# Side-chain changes in a minibinder against a Sextaecvirus tail assembly protein

The target is a tail assembly protein from an unclassified Sextaecvirus.

Target sequence: MARKKQITIKLEDAQGEVKEYKAGKIMARTTRDAMKMYSQFEQVDEKGNPVLSEVEQIDLMIELVADSIFRREDEVTYDSILDGVESDKLTDVLQECIMNAMGISEEDVKEVEEGK

Starting minibinder sequence: SPFKEIAQFFKDNGMPNELRSIMRTIMQRIREMIREAEGKDEEKAARLRKLLLIVQFLLMKANTQFSQ

Modelled complex:
Amino acid sequence: MARKKQITIKLEDAQGEVKEYKAGKIMARTTRDAMKMYSQFEQVDEKGNPVLSEVEQIDLMIELVADSIFRREDEVTYDSILDGVESDKLTDVLQECIMNAMGISEEDVKEVEEGK
Amino acid sequence: SPFKEIAQFFKDNGMPNELRSIMRTIMQRIREMIREAEGKDEEKAARLRKLLLIVQFLLMKANTQFSQ
Repeated sequence: MARKKQITIKLEDAQGEVKEYKAGKIMARTTRDAMKMYSQFEQVDEKGNPVLSEVEQIDLMIELVADSIFRREDEVTYDSILDGVESDKLTDVLQECIMNAMGISEEDVKEVEEGK
Repeated sequence: SPFKEIAQFFKDNGMPNELRSIMRTIMQRIREMIREAEGKDEEKAARLRKLLLIVQFLLMKANTQFSQ
């Protein structure tokens, strides 16, 4: 059934085999975890620079995905994400997981960016 | 759309702190509108909460794209 959007992640293991994992239902804990993360991303110093460094921002995204969104999947961890996603695709993979977990569609984002 | 043109201008000119400031102002206004709608017009409040999530996602995306 295509009524519910499944949240998945594809990770390449040490043997080069791509495995797909499913997150299950998003519960209130994950919503709360994401709200905490967004609050940290909103913090800026007096000059308007993010308080979080780039590494800290990426680490928070990985932790939300691994420890909250995919909390029921023992094989989806901080390390397995870093080792199993190509470096030029990491940010996109994380953003897609987070977008889907929050119930945001690509159409919703596009409408906001276009001012509709 | 004047908003879309302004956002595109900031992206084209590499002005990330200015864009972040505008987005934070927009988020604050959305939060104020949510507070005004709660208990009176829950359908409007729900739409605004979804809008807030989208803008928060866009801020996250902008932060991770400008840090090169």

All structures and binding outcomes here are predictions drawn from modelled interfaces, not measurements.

## 1. Position 50

Following K50F, the complex is predicted to be less stable. Lys50, in the binder's third helix, forms a salt bridge with target Asp108, which uncharged phenylalanine cannot do. That loss may contribute, but the variant has no reliable pose to confirm it. The starting sequence remains the working design.

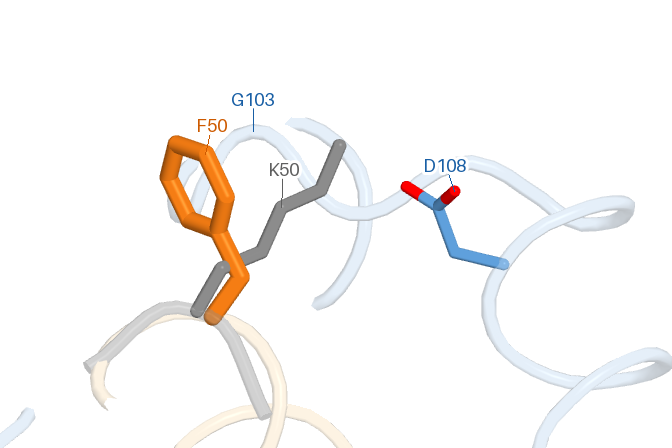
K50F, overlaid on the earlier pose, near target Gly103 and Asp108, with the old side chain gray, the new one orange and target residues blue. In every panel, a dashed line is a polar contact in that particular model; the text follows the consensus of the predictions, so the two can differ.

## 2. Positions 27 and 59

For M27P/L59R, the predicted binding outlook is negative. Binder Met27, in the second helix, and Leu59, in the third, both rest against target Glu42. Proline may distort its helix, while arginine puts a charge in place of a nonpolar contact. The variant cannot be placed with confidence, and either change could be responsible. Both are dropped.

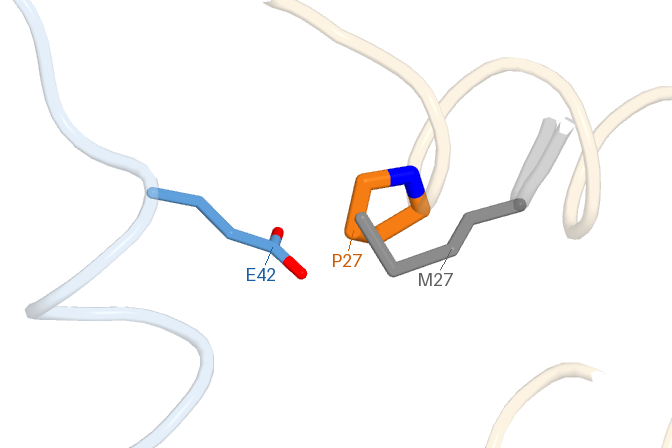
M27P beside target Glu42.

## 3. Positions 4 and 59

The K4Q/L59M variant is predicted to keep roughly the same affinity. Binder Lys4, in the first helix, only grazes target Glu113, and Leu59 lies against target Glu42; neither replacement holds a steady contact. Binder Asn63 and Thr64 also lose their hydrogen bonds to the target, so some loosening appears tolerable. The working design is unchanged.

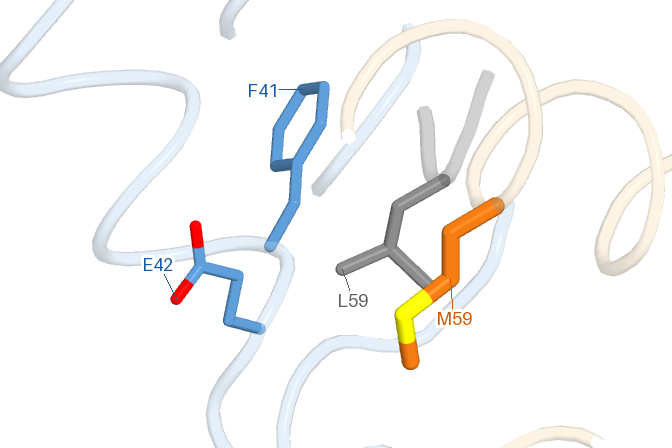
L59M near target Phe41 and Glu42.

## 4. Positions 4, 50 and 57

For K4H/K50E/F57L, the prediction is that binding goes down. Binder residue 4 is peripheral, but Glu50 would face target Asp108 with a like charge, and leucine shrinks the side chain with which binder Phe57 covers target Gln95, Met99 and Val109. Repulsion and poorer packing are both plausible, though no dependable pose emerges. The variant is discarded.

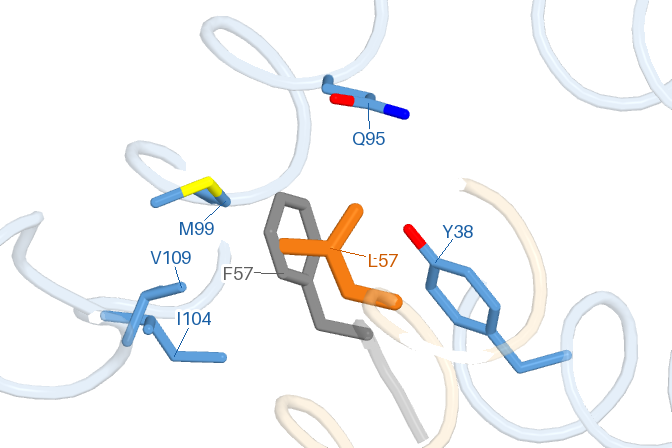
F57L among target Tyr38, Gln95, Met99, Ile104 and Val109.

## 5. Position 31

On the modelled evidence, R31A makes little difference to binding. Alanine removes the salt bridge from the binder's second helix to target Glu42. Elsewhere, binder Gln65 gains a hydrogen bond to target Gln95 and binder Phe66 meets target Glu54, while some other contacts lapse. The bridge seems dispensable, perhaps because these shifts compensate. Arg31 is retained.

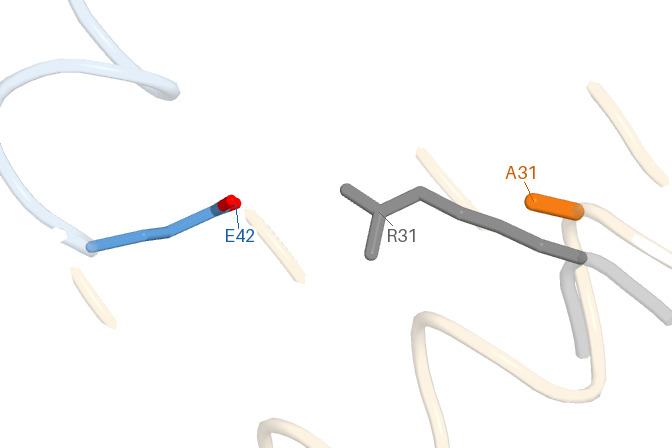
R31A beside target Glu42.

## 6. Positions 20, 31 and 63

Following R20Q/R31Q/N63D, the computed complex is less stable, and its pose is uncertain. Binder Arg20 ordinarily lies against target Pro50, Arg31 pairs with target Glu42, and Asn63 hydrogen-bonds to the backbone of target Phe41. Since R31A is tolerated, the missing bridge alone is an unlikely cause. Aspartate lacks asparagine's hydrogen-bond donor, and together the changes make the binder more negative against an acidic surface. None is kept.

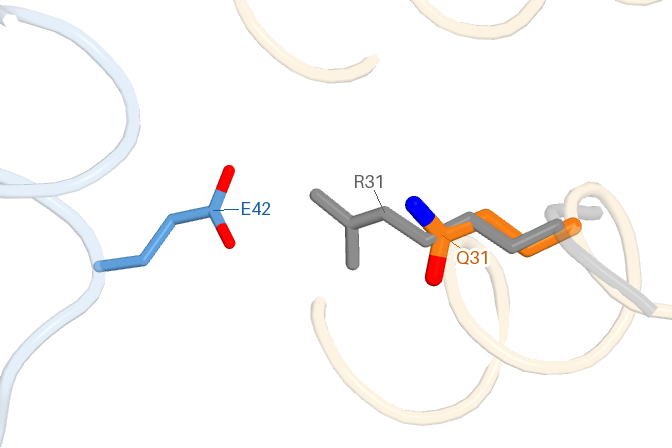
R31Q, overlaid on the earlier pose, beside target Glu42.

## 7. Positions 54 and 57

For I54A/F57H, the predicted binding outlook is strongly positive. In the binder's third helix, Ile54 touches target Ile104, Asp108, Val109 and Val112, whereas alanine meets only Asp108. Binder His57 keeps phenylalanine's contacts with target Gln95 and Met99, gives up Val109, and reaches Tyr38, Ile98 and Ile104, forming a hydrogen bond to Tyr38.

Histidine offers a flat ring with polar nitrogens, which plausibly suits a greasy patch bordered by a tyrosine hydroxyl, and alanine may let the helix settle differently. The shares of the two changes cannot be separated. Binder Phe3 also gains a backbone hydrogen bond to target Glu113, while the Lys50 salt bridge disappears, so that bridge is not essential here. This variant becomes the working design.

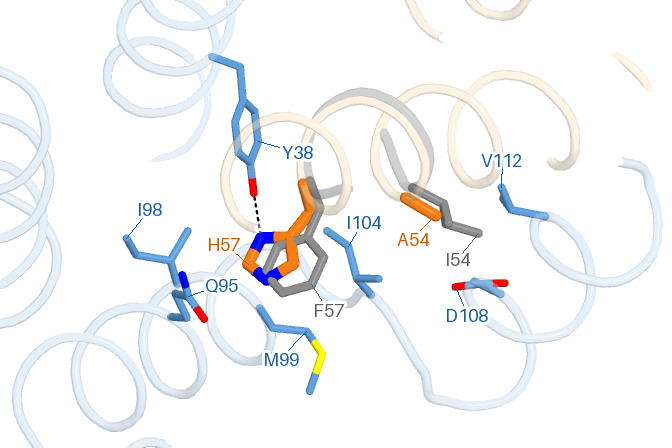
I54A/F57H among target Tyr38, Gln95, Ile98, Met99, Ile104, Asp108 and Val112.

## 8. Positions 18, 54 and 60

The E18Y/A54K/M60F variant is predicted to lose much of its affinity, and it finds no convincing pose. Binder Glu18 has no steady target contact, Ala54 sits against target Asp108, and Met60 nestles among target Met37, Tyr38, Phe41, Met61, Gln95 and Ile98. Rigid phenylalanine may not fit where flexible methionine does, and lysine may crowd position 54 despite its complementary charge. The changes are abandoned.

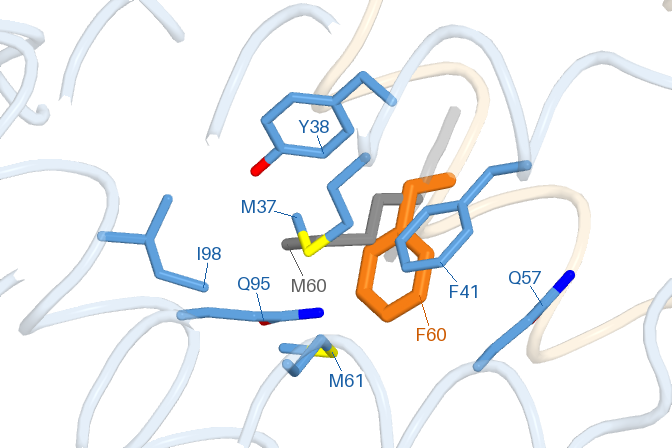
M60F among target Met37, Tyr38, Phe41, Gln57, Met61, Gln95 and Ile98.

## 9. Position 61

For K61E, the prediction is that binding stays about level. Lysine and glutamate at this third-helix position both lie against target Gln95, a neutral partner, which may explain why reversing the charge matters little. A new salt bridge between binder Lys4 and target Asp92 brings no evident benefit. Lys61 stays.

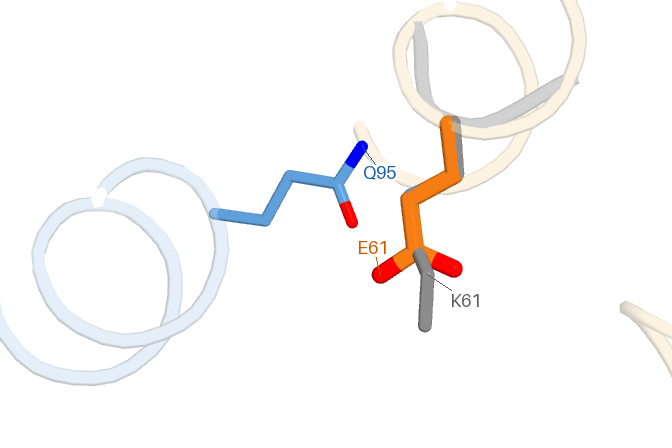
K61E beside target Gln95.

## 10. Position 1

In the model, S1M is a gain for binding. Serine and methionine at the binder's amino terminus both merely brush target Glu113, and neighbouring Pro2 loses its packing against that residue. These contacts do not explain the improvement. Met1 joins the working design.

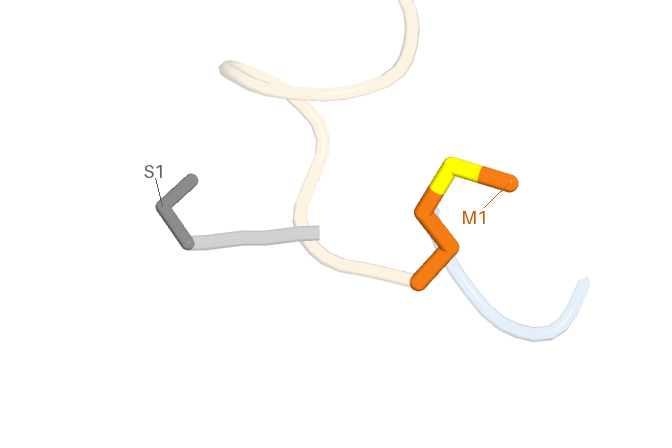
S1M, with the earlier binder overlaid on the variant's pose and no target residue close enough to draw.

## 11. Position 2

Following P2S, the complex is predicted to be about equally stable. Serine frees the backbone of the binder's terminal loop, but like proline it scarcely reaches target Glu113. So marginal a contact probably asks little of the side chain. The working design keeps Pro2.

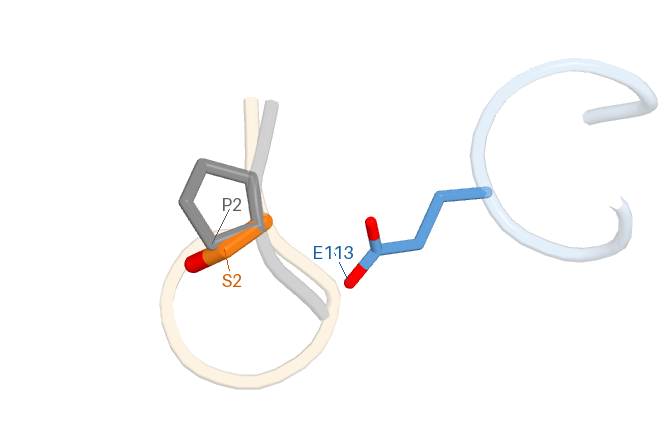
P2S near target Glu113.

## 12. Position 63

For N63Q, the predicted binding outlook is negative. Glutamine preserves the binder's hydrogen bond to the backbone of target Phe41 and adds packing against that residue, while binder Leu51 loses touch with target Glu111. The longer side chain may make the same bond only by nudging the third helix or giving up more flexibility. Asn63 is retained.

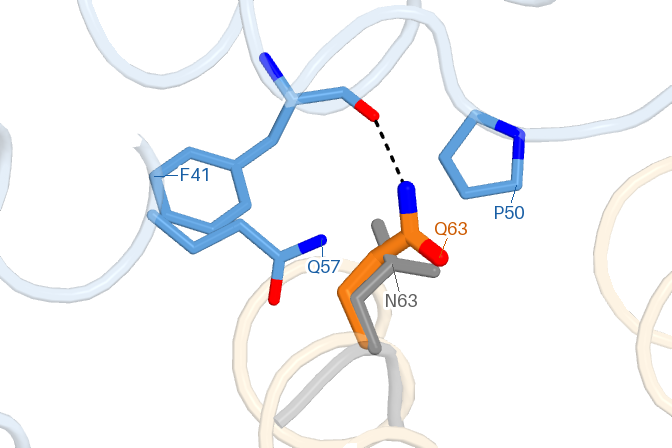
N63Q near target Phe41, Pro50 and Gln57.

## 13. Positions 3 and 68

The F3Y/Q68F variant is predicted to lose affinity sharply. Binder Tyr3 still lies against target Glu113 but lacks the backbone hydrogen bond that Phe3 makes. At the other terminus, Gln68 grazes target Thr91, whereas Phe68 settles against target Ile58, and binder Thr64 loses contact with Thr91. The ends may be pulling the binder out of position, though these shifts only partly explain so large a loss. Neither change is kept.

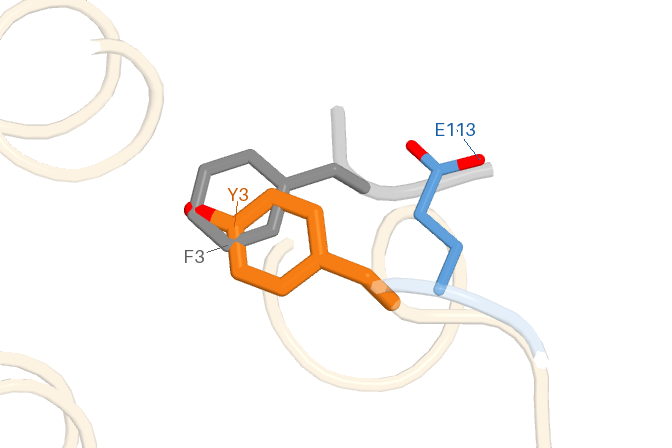
F3Y beside target Glu113.

## 14. Positions 17, 56 and 57

For N17H/Q56Y/H57R, the prediction is that binding goes far down, with no trustworthy pose. Binder Asn17 hydrogen-bonds to a target loop at Asn49 and the backbone of Lys47; binder Gln56 and His57 hydrogen-bond to target Glu42 and Tyr38, respectively. Each replacement is larger and may spoil that geometry, and arginine also brings charge into a largely nonpolar patch. Their effects cannot be separated, and the working design stands.

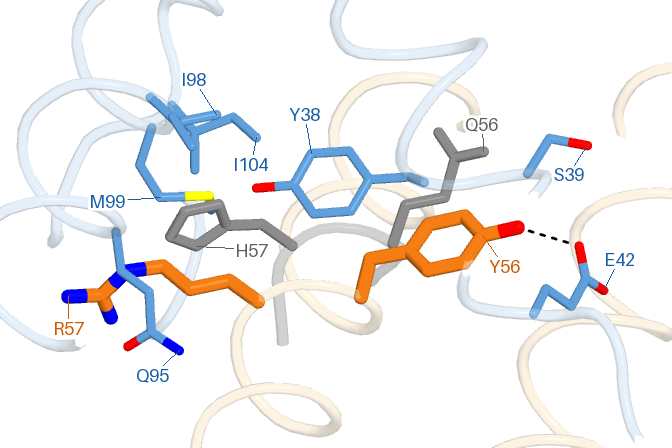
Q56Y/H57R among target Tyr38, Ser39, Glu42, Gln95, Ile98, Met99 and Ile104.

## 15. Position 64

As modelled, T64V is close to neutral for binding. Valine matches threonine's shape and preserves the binder's packing against target Met61 and Thr91, but has no hydroxyl to bond with target Gln95. Binder Ser67 meanwhile gains a hydrogen bond to target Gln57. Shape seems to matter more here than polarity. The change is not adopted.

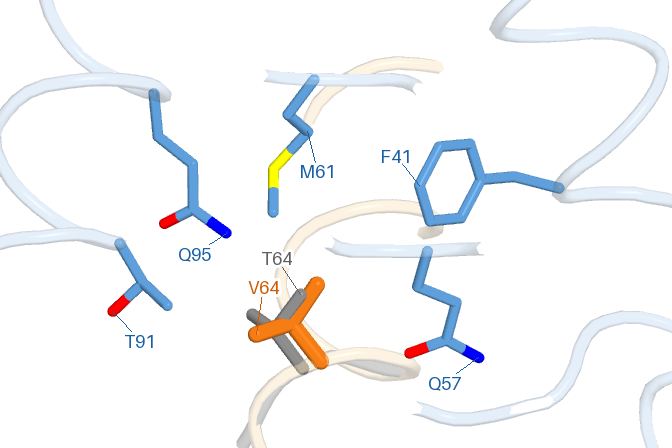
T64V among target Phe41, Gln57, Met61, Thr91 and Gln95.

## 16. Positions 20 and 68

Following R20F/Q68N, the computed complex is much less stable. Binder Phe20 rests on target Pro50 as arginine does, but nearby Asn17 loses its hydrogen bond to the backbone of target Lys47. Binder residue 68 only trades a glancing contact with target Thr91 for one with Glu54. The ring may disturb the grip on the target loop, although R20F is not tested alone. Both changes are dropped.

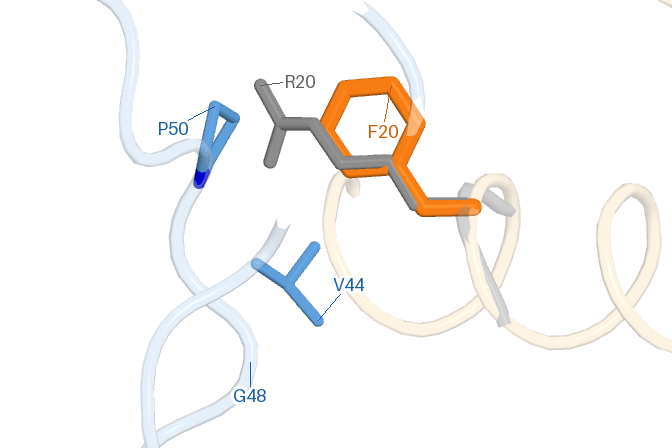
R20F near target Val44, Gly48 and Pro50.

## 17. Positions 2, 27 and 64

For P2S/M27I/T64V, the predicted binding outlook is positive. Binder Ser2 remains marginal to target Glu113, Ile27 lies against target Glu42 as methionine does, and Val64 keeps its packing on target Met61 and Thr91 without the bond to Gln95. Because P2S and T64V are each about neutral alone, a better fit of the stiffer isoleucine is a reasonable guess, but a combined effect is also possible. All three enter the working design.

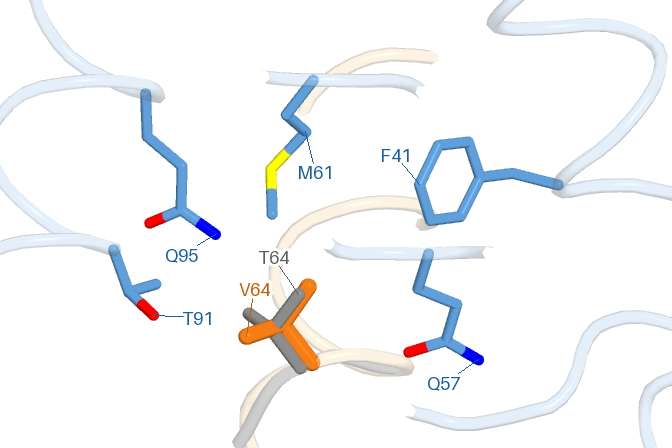
T64V with target Phe41, Gln57, Met61, Thr91 and Gln95.

## 18. Positions 17, 57 and 61

The N17D/H57A/K61F variant is predicted to lose affinity heavily, and its placement is unreliable. Aspartate removes the donor group from binder Asn17 at the target loop, alanine strips away the binder ring that bonds to target Tyr38 and covers Ile98, Met99 and Ile104, and Phe61 adds bulk beside target Gln95. Any of these could contribute, and none is carried forward.

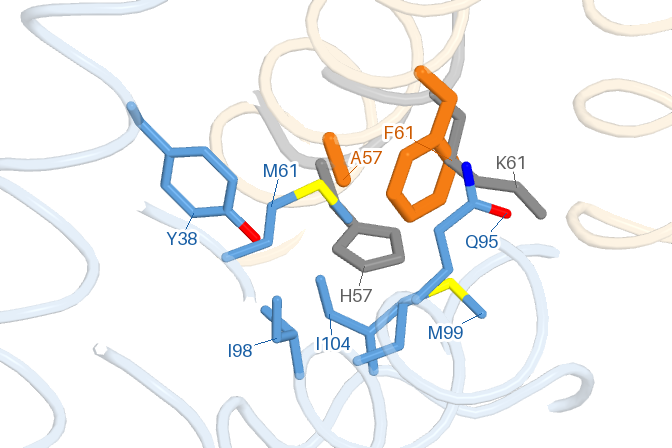
H57A/K61F among target Tyr38, Met61, Gln95, Ile98, Met99 and Ile104.

## The final design and what the target asks of a binder

The best design overall is variant 17, carrying S1M/P2S/M27I/I54A/F57H/T64V. It is predicted to bind far better than the starting design, with a confidently modelled interface.

Final sequence: MSFKEIAQFFKDNGMPNELRSIMRTIIQRIREMIREAEGKDEEKAARLRKLLLAVQHLLMKANVQFSQ

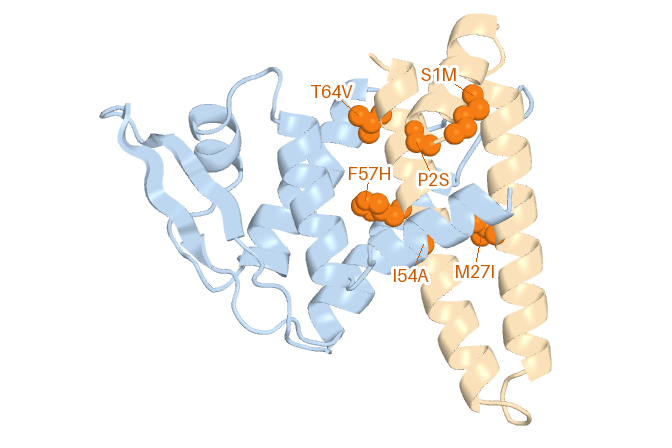
The whole final complex, with the target pale blue, the binder pale orange and side chains that differ from the start as orange spheres.

The predictions favor an interface centred on the binder's third helix. They favor a polar ring at position 57 that bonds to target Tyr38 while covering Ile98, Met99 and Ile104, paired with small Ala54. Flexible Met60 fills the neighbouring hydrophobic patch, and compact threonine or valine suits position 64. Neutral amides supply hydrogen bonds: binder Asn17 to the target's Lys47–Asn49 loop, Gln56 to target Glu42, and Asn63 to the backbone of target Phe41. Binder Ile27 lies against Glu42, Arg20 against target Pro50, and Phe3 against target Glu113, while Met1 helps for reasons that remain unclear.

Individual salt bridges appear less important, and position 61 accepts either charge. The predictions disfavor phenylalanine at 50, tested in the starting design, and a longer amide at 63. With less certainty, since these changes occur only in combination, they disfavor proline in the second helix, added bulk at 54, 56 or 60, and replacing Asn17, Arg20 or His57.